User: How can an antibody grip a surface where aromatic and aliphatic side chains lie among acidic and basic ones? It has to cover the greasy parts without burying charges that lack partners. The target is a head-tail adaptor from Actinomycetes, and the binder is an antibody Fv.

Target: MGIPAWLLRHEITVEPYEGSGANGPIYGDARTVRCFLDEGRTAVRNSEGREVTAEAVAYCPLDAGIGTEDRVTALGRESRVLTVKRRDGGGLPTPDHLEVALQ

Starting Fv: VH: QVQLVQSGAEVKKPGASVKVSCKASGYDFIFIILHWVRQAPGQGLEWMGRIMLFVNKTKYAPRLQDRVTMTRDTSTSTVYMELSSLRSEDTAVYYCARDADMTPDGMAVWGQGTTVTVSS VL: DVVMTQSPLSLPVTLGQPASISCKSSQSLLDSLGNNLVNWFQQRPGQSPRRLIYKASTRDSGVPDRFSGSGSGTDFTLKISRVEAEDVGVYYCMQDLQYPDTFGQGTRLEIK

Predicted starting complex, target first:
Amino acid sequence: MGIPAWLLRHEITVEPYEGSGANGPIYGDARTVRCFLDEGRTAVRNSEGREVTAEAVAYCPLDAGIGTEDRVTALGRESRVLTVKRRDGGGLPTPDHLEVALQ
Amino acid sequence: QVQLVQSGAEVKKPGASVKVSCKASGYDFIFIILHWVRQAPGQGLEWMGRIMLFVNKTKYAPRLQDRVTMTRDTSTSTVYMELSSLRSEDTAVYYCARDADMTPDGMAVWGQGTTVTVSS
Amino acid sequence: DVVMTQSPLSLPVTLGQPASISCKSSQSLLDSLGNNLVNWFQQRPGQSPRRLIYKASTRDSGVPDRFSGSGSGTDFTLKISRVEAEDVGVYYCMQDLQYPDTFGQGTRLEIK
């Protein structure tokens, strides 16, 4: 069971990170994702185990295809994906989703 | 129609804990964002924190972070707020309230309040 | 923490006259969508709070149109165009842009 459509009140633009080139990060084509955007500073732990501050968390459908280092525009503000946590099938009362922390 | 019904009044001694319940009826319980707000006698409103039930995530007011815990029980459609190491300053009416942005009808819903008295 | 400062704290009003309550924040409450994340609540004597206004100017369902909210950035106002006896109570502003959520001190409205 996923997040119901009426809860997905926000829209973000995602440009997938496709690696680095001589002039910095390379991003693929932009696409839109419906989500629930919870703005506000929160502490998250990145893939290196360090605690960093996210400025928002987006709760997205599992099939959103969002990865770490993707460039996200949310509400006119561009940021980078700090962490992605998959919440599926194993959490009894929780809908399946991606928890996407944004810088 | 969604309603929030809270547990009854409590009298506690300093140093004890109190656990106030808030039972939600109506819509699917898991999709509620529930806040707790308290009001000391003759005073204003103080936000204590909230729990987002669909992801089971909490945020607590920093002044209360070490003493407050919010939990859910989906089998009974009930949220609990527990406040530990009680002091006389914790005497207040405690309200649960649903964030209106998470309801199809767009209405804020408040519980009736639970009076907690802390006295020696 | 964002400080919400209300004025006046006590507001005696003659029935049928307008009332105006100010709320000023220590930081801008304008979000990235251009919404001002300010809420106004009414607490009648002996009752739970009731939300009147959200996003600074949008009335909740069932709230009479004599209540209106306005303002932007750091300065916000709740207005009652014609005060009725049922409007007696304490009015609070609240911001929910920045963690933690914070309330103003309250404005006690009385009929004189």

Model: Shape and charge have to be judged together. Every interface here is a computer model, and its effect on binding is calculated, not measured. H: and L: mark the heavy and light chains, each numbered sequentially, and residues without a prefix belong to the target. Each round is compared with the parent, the best design so far.

User: What does H:D101->Q do?

Model: Predicted binding is essentially unchanged, so the parent stays. In CDR-H3, H:D101 makes a backbone hydrogen bond to R9, whereas the glutamine finds no lasting partner. H:M52 also loses its contact with D38. Neither interaction seems essential in this setting.

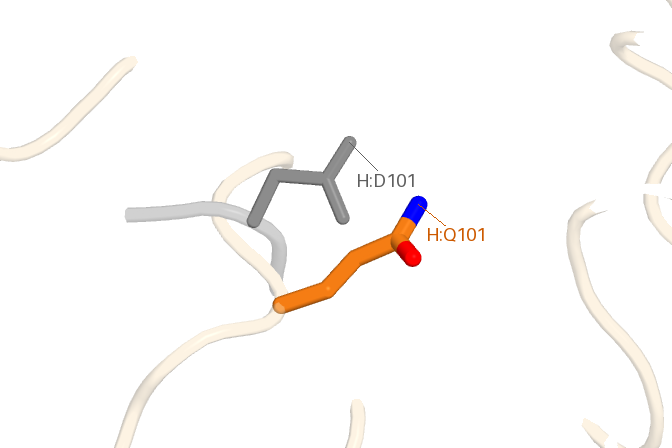
H:D101->Q, with the old side chain gray and the new one orange; target residues, blue in close-ups, are too distant to appear here. The close-ups each come from a single predicted structure, whose polar contacts are dashed; the discussion ignores those that don't recur across predictions.

User: And H:I30->L + H:F54->Y?

Model: The pair underperforms in silico and is dropped. In the parent, H:I30 in CDR-H1 grazes P93 and P95, while H:F54 in CDR-H2 nestles against L7, F36, Y59 and P95. The variant cannot be placed reliably, so its contacts are unknown. An added hydroxyl might suit that hydrophobic patch poorly, but either mutation could be responsible.

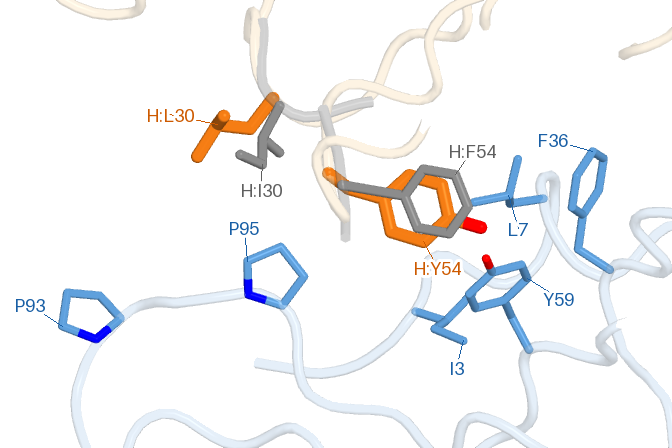
H:I30->L + H:F54->Y, with target I3, L7, F36, Y59, P93 and P95.

User: How does H:V55->W + L:S32->M fare?

Model: Predicted binding is weaker, and the parent stands. H:V55 in CDR-H2 rests on Y59 and H97, and L:S32 in CDR-L1 touches L75 and hydrogen-bonds to its backbone. Both replacements are bulkier, so crowding is plausible, though the modelled pose is too uncertain to show it.

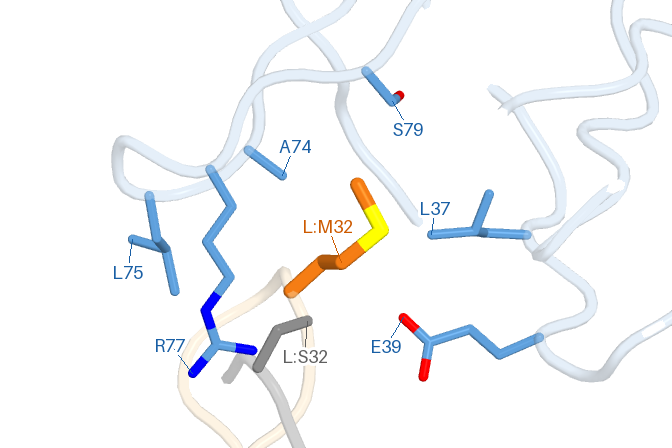
L:S32->M, with target residues including E39, A74 and L75.

User: What about H:M52->L + H:K59->R?

Model: Predicted binding is improved, and this CDR-H2 pair is carried forward. H:M52 lies against D38 and Y59, whereas the leucine meets F36. H:K59 only brushes the stretch from D38 to T42. The arginine settles against D38 and G40, forms a salt bridge with D38, and hydrogen-bonds to T42 and the backbone of G40 and R41. Elsewhere, H:I33 reaches L7 and CDR-L1 engages E11.

Arginine's broad guanidinium group can donate hydrogen bonds in several directions, which probably suits this cluster of acceptors. The two mutations arrive together, however, so their contributions cannot be separated.

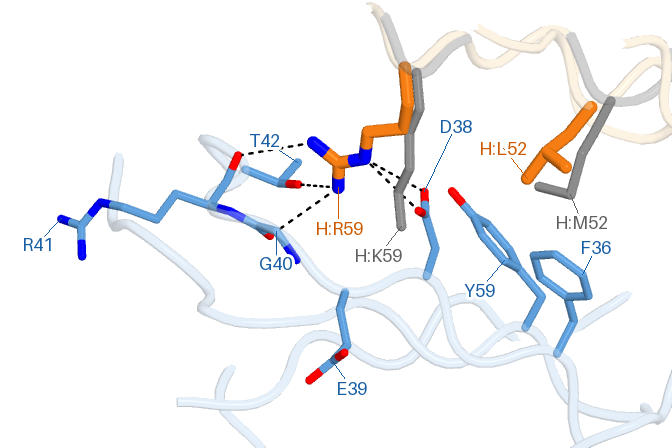
H:M52->L + H:K59->R, with target F36, D38 through T42, and Y59.

User: What happens with L:S32->D?

Model: It outperforms the parent in silico and takes its place. The serine, in the current parent, hydrogen-bonds to the backbone of E11. Aspartate instead bonds to the backbone of L75 and leans on that residue, and L:L97 joins it there. A short carboxylate accepts hydrogen bonds well and may help seat the light chain on this target loop.

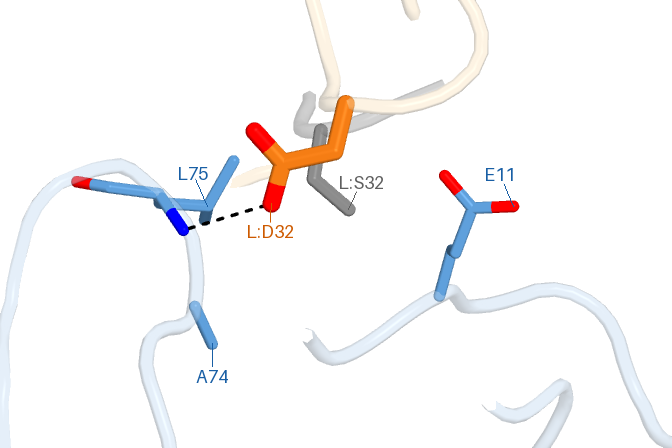
L:S32->D, with target E11, A74 and L75.

User: And H:F31->A?

Model: This is predicted to be deleterious, so phenylalanine stays. Its ring extends from CDR-H1 across M1, P4, W6 and P95, while alanine retains only W6. H:F54 also loses Y59. A methyl group probably covers too little of this nonpolar surface.

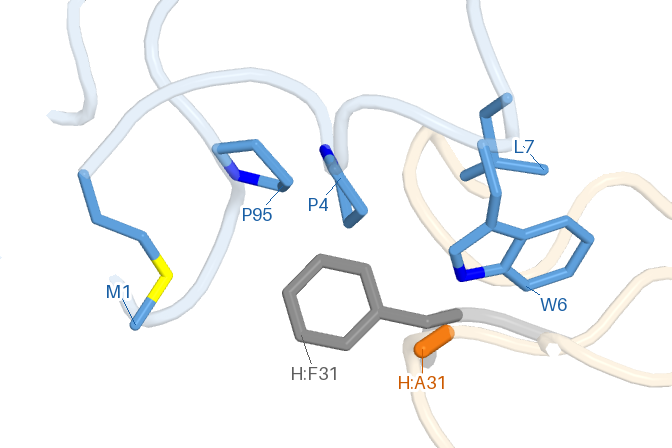
H:F31->A, with target M1, P4, W6, L7 and P95.

User: What comes of H:R59->N + L:L33->I?

Model: Predicted binding is much weaker, and neither is kept. Asparagine replaces the arginine's network with just a hydrogen bond to D38. In CDR-L1, L:L33 touches H10, E11 and R34, while isoleucine keeps only E11. The L:D32 hydrogen bond and L:L97 contact at L75 disappear, as does a salt bridge from H:D99 to R9. New contacts by H:K57 and H:M102 evidently do not compensate. Losing arginine's reach and charge is a likely cause, though this round does not isolate it.

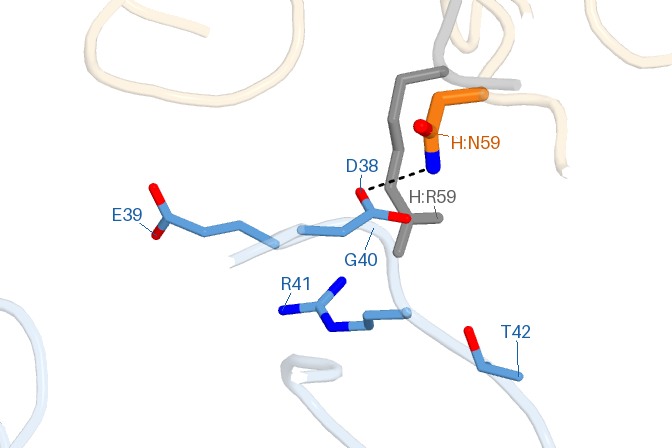
H:R59->N, with target D38 through T42.

User: How about L:L33->W?

Model: It underperforms by a wide margin in silico and is discarded. Tryptophan keeps H10 and E11 but exchanges R34 for L75, while L:L97 loses its own hold on L75. The large indole may intrude on the space that L:L97 uses.

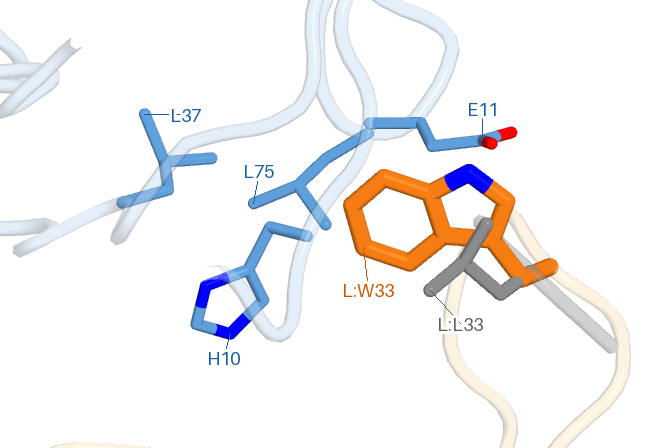
L:L33->W, with target H10, E11, L37 and L75.

User: What does H:D105->Y give?

Model: Predicted binding is much stronger, making this the new parent. The aspartate in CDR-H3 has no stable target contact, but tyrosine lies against R9. Next door, H:P104 gains W6 and L7, and H:F54 picks up I3. Some contacts go: H:F31 with P95, H:I33 with L7, and the H:D99 salt bridge with R9.

An aromatic ring offers a broad face to an arginine side chain, and here it may also help the loop settle onto the nearby helix. That packing appears to outweigh the lost ion pair.

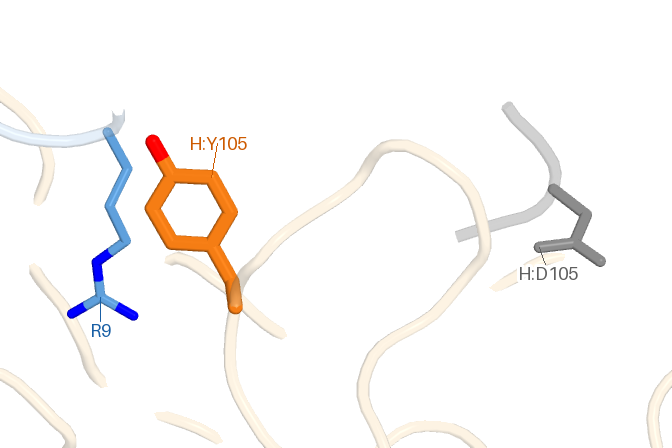
H:D105->Y, with target R9.

User: And L:L33->I on its own?

Model: It is predicted to be neutral, so leucine remains. In this parent, leucine touches E11 and R34, while isoleucine touches H10 and E11. A similarly sized aliphatic residue seems acceptable. That points toward H:R59->N as the main liability in the earlier pair, although the parent has since changed.

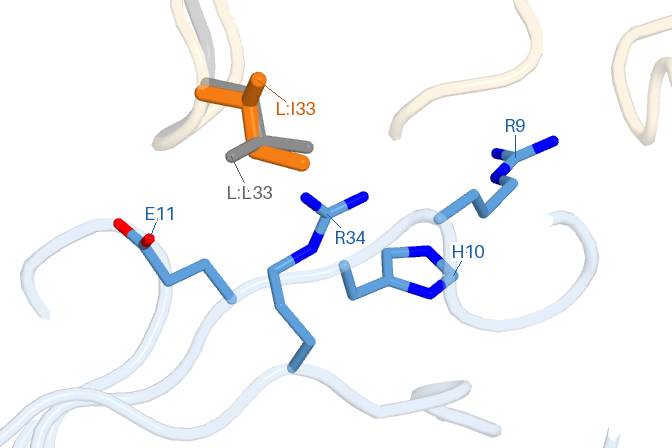
L:L33->I, with target R9, H10, E11 and R34.

User: What is the effect of L:L37->D?

Model: Predicted binding is about unchanged, and the mutation is not adopted. This CDR-L1 leucine hardly reaches R9. Aspartate forms a salt bridge with it, but L:D96 loses its backbone hydrogen bond to the same arginine. The gain and loss may cancel, especially as a carboxylate must shed water to pair.

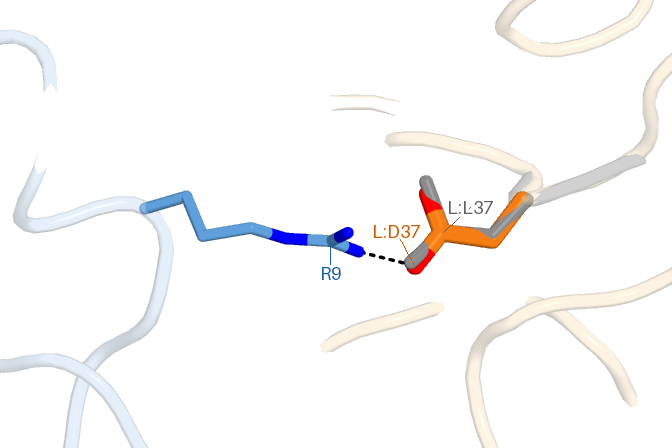
L:L37->D, with target R9.

User: How does H:M102->Y compare?

Model: The swap is predicted to be neutral, leaving methionine in place. Both side chains rest against W6 from CDR-H3, and the ring finds no additional partner. Either seems to supply enough nonpolar surface.

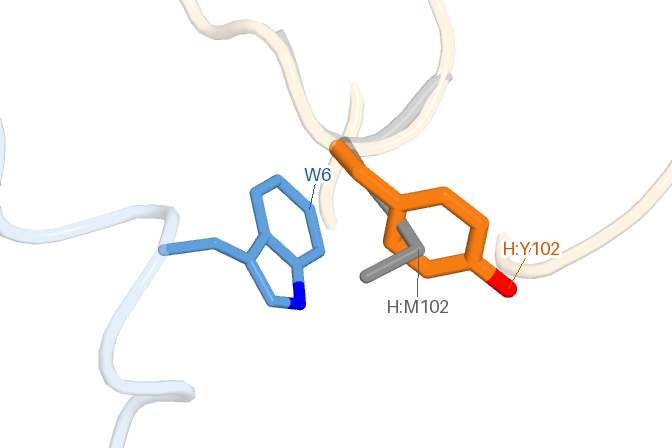
H:M102->Y, with target W6.

User: What about H:I33->F?

Model: Predicted binding is sharply reduced, so the parent is retained. H:I33 in CDR-H1 sits against F36. Phenylalanine keeps that contact and adds L7, while H:F31 regains P95. These contacts do not explain the drop. The ring might strain a snug site, but that is conjecture.

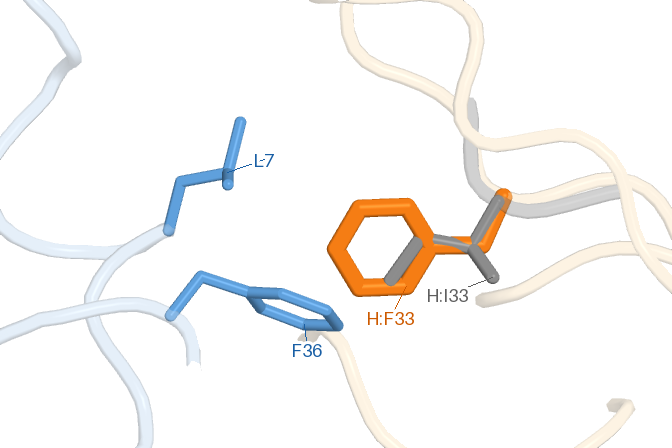
H:I33->F, with target L7 and F36.

User: And L:Q98->T?

Model: This leaves predicted binding effectively unchanged and is not carried forward. The glutamine in CDR-L3 skims E39 and L75, while threonine sits more firmly on E39. That extra contact apparently adds little.

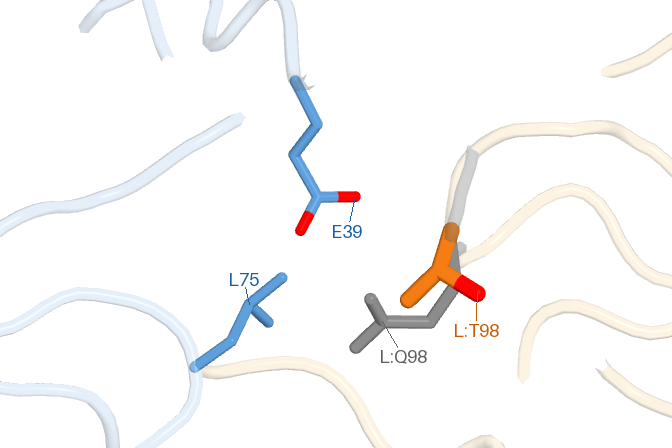
L:Q98->T, with target E39 and L75.

User: What happens with H:Y105->F + L:L37->E?

Model: Together they are predicted to be deleterious and are set aside. Phenylalanine lies against R9 as tyrosine does. Glutamate turns the leucine's marginal contact with R9 into a salt bridge, and L:D96 again loses its backbone hydrogen bond. Aspartate makes the same trade without a predicted penalty, so the missing hydroxyl or the longer acid could be at fault. The contacts do not distinguish them.

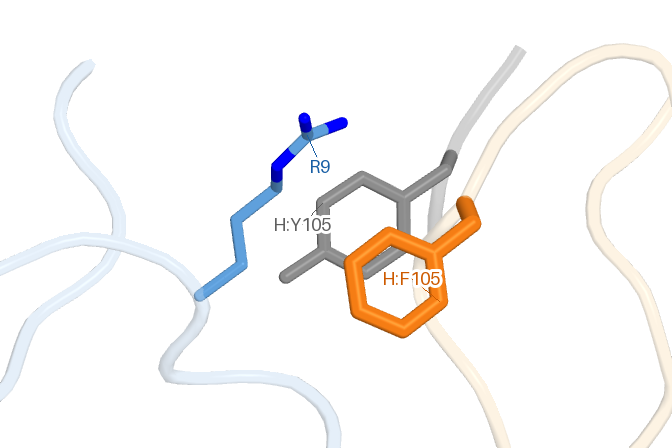
H:Y105->F, with target R9.

User: How does H:P104->K + L:Q98->R do?

Model: It underperforms in silico, so the parent holds. H:P104 in CDR-H3 fits against W6, L7 and R9 and makes a backbone hydrogen bond to R9, whereas lysine has no persistent contact. Unlike the loosely placed glutamine, L:R98 forms a salt bridge with E39 and presses on L75. L:D96 loses both its hydrogen bond and its salt bridge to R9, although H:F31, H:I33 and H:D99 recover earlier contacts. Replacing a rigid proline with a flexible cation beside R9 may unsettle the loop, but neither mutation is tested alone.

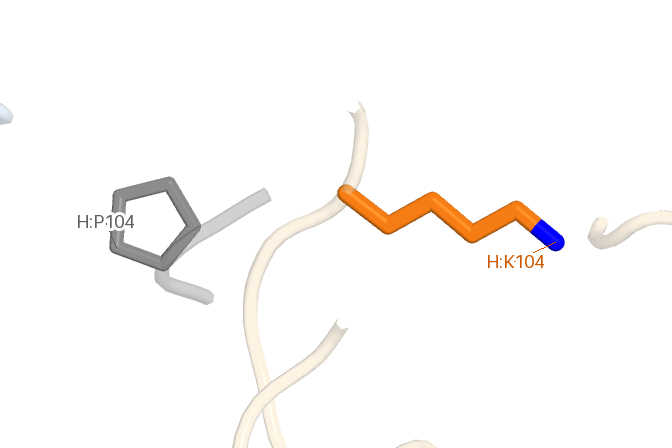
H:P104->K, with no target residue near enough to be drawn.

User: And H:R59->E?

Model: Predicted binding is reduced, and arginine stays. Glutamate still touches G40 and bonds to its backbone, but gives up the hydrogen bonds to E39, R41 and T42. In place of the salt bridge, it puts a negative charge near D38. H:K57 now pairs with D38 and H:R50 meets F36, apparently without making up the difference. This supports a preference for a long, positively charged hydrogen-bond donor.

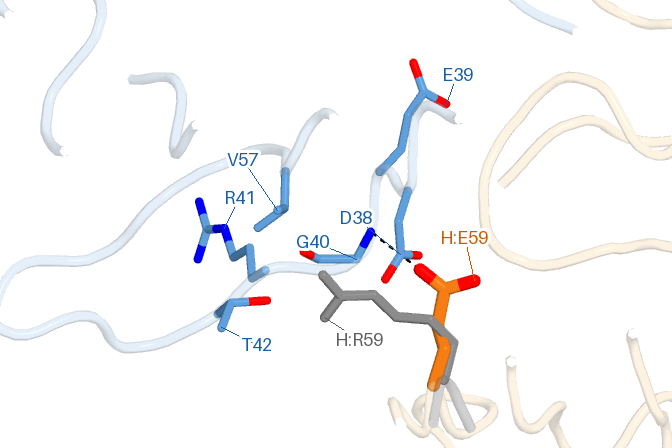
H:R59->E, with target D38 through T42 and V57.

User: Which design ranks highest overall?

Model: The Fv carrying H:M52->L + H:K59->R + H:D105->Y + L:S32->D. Its predicted binding is much stronger than that of the starting design, and its interface is modelled with confidence.

Its sequence: VH: QVQLVQSGAEVKKPGASVKVSCKASGYDFIFIILHWVRQAPGQGLEWMGRILLFVNKTRYAPRLQDRVTMTRDTSTSTVYMELSSLRSEDTAVYYCARDADMTPYGMAVWGQGTTVTVSS VL: DVVMTQSPLSLPVTLGQPASISCKSSQSLLDDLGNNLVNWFQQRPGQSPRRLIYKASTRDSGVPDRFSGSGSGTDFTLKISRVEAEDVGVYYCMQDLQYPDTFGQGTRLEIK

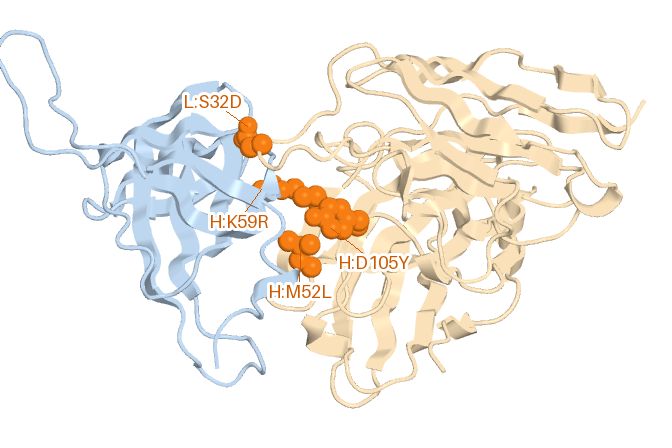
The whole complex, with the target pale blue, the binder pale orange and side chains that differ from the start as orange spheres.

User: So what does this target want from a binder?

Model: The predictions favor nonpolar cover over the patch around W6, L7, F36 and P95. Aromatic rings at H:F31 and H:F54 supply much of it, with aliphatic H:I33 and H:L52 against F36 and H:V55 nearby on Y59 and H97. Around R9, they favor tyrosine at H:105 beside the proline at H:104, while L:D96 provides the countercharge.

On the polar stretch from D38 to T42, the preferred residue at H:59 is arginine, which pairs with D38 alongside H:R50 and also binds the target backbone. In the light chain, the models favor aspartate at L:32 for the L75 backbone and a medium-sized aliphatic residue at L:33.

They argue against large rings at H:33 or L:33, trimming H:F31 to alanine, and placing an acid at H:59. H:102, L:37 and L:98 tolerate the single substitutions tried, without predicted gain. An extra contact or salt bridge is therefore no guarantee of stronger predicted binding, and each should be weighed against what its neighbors lose.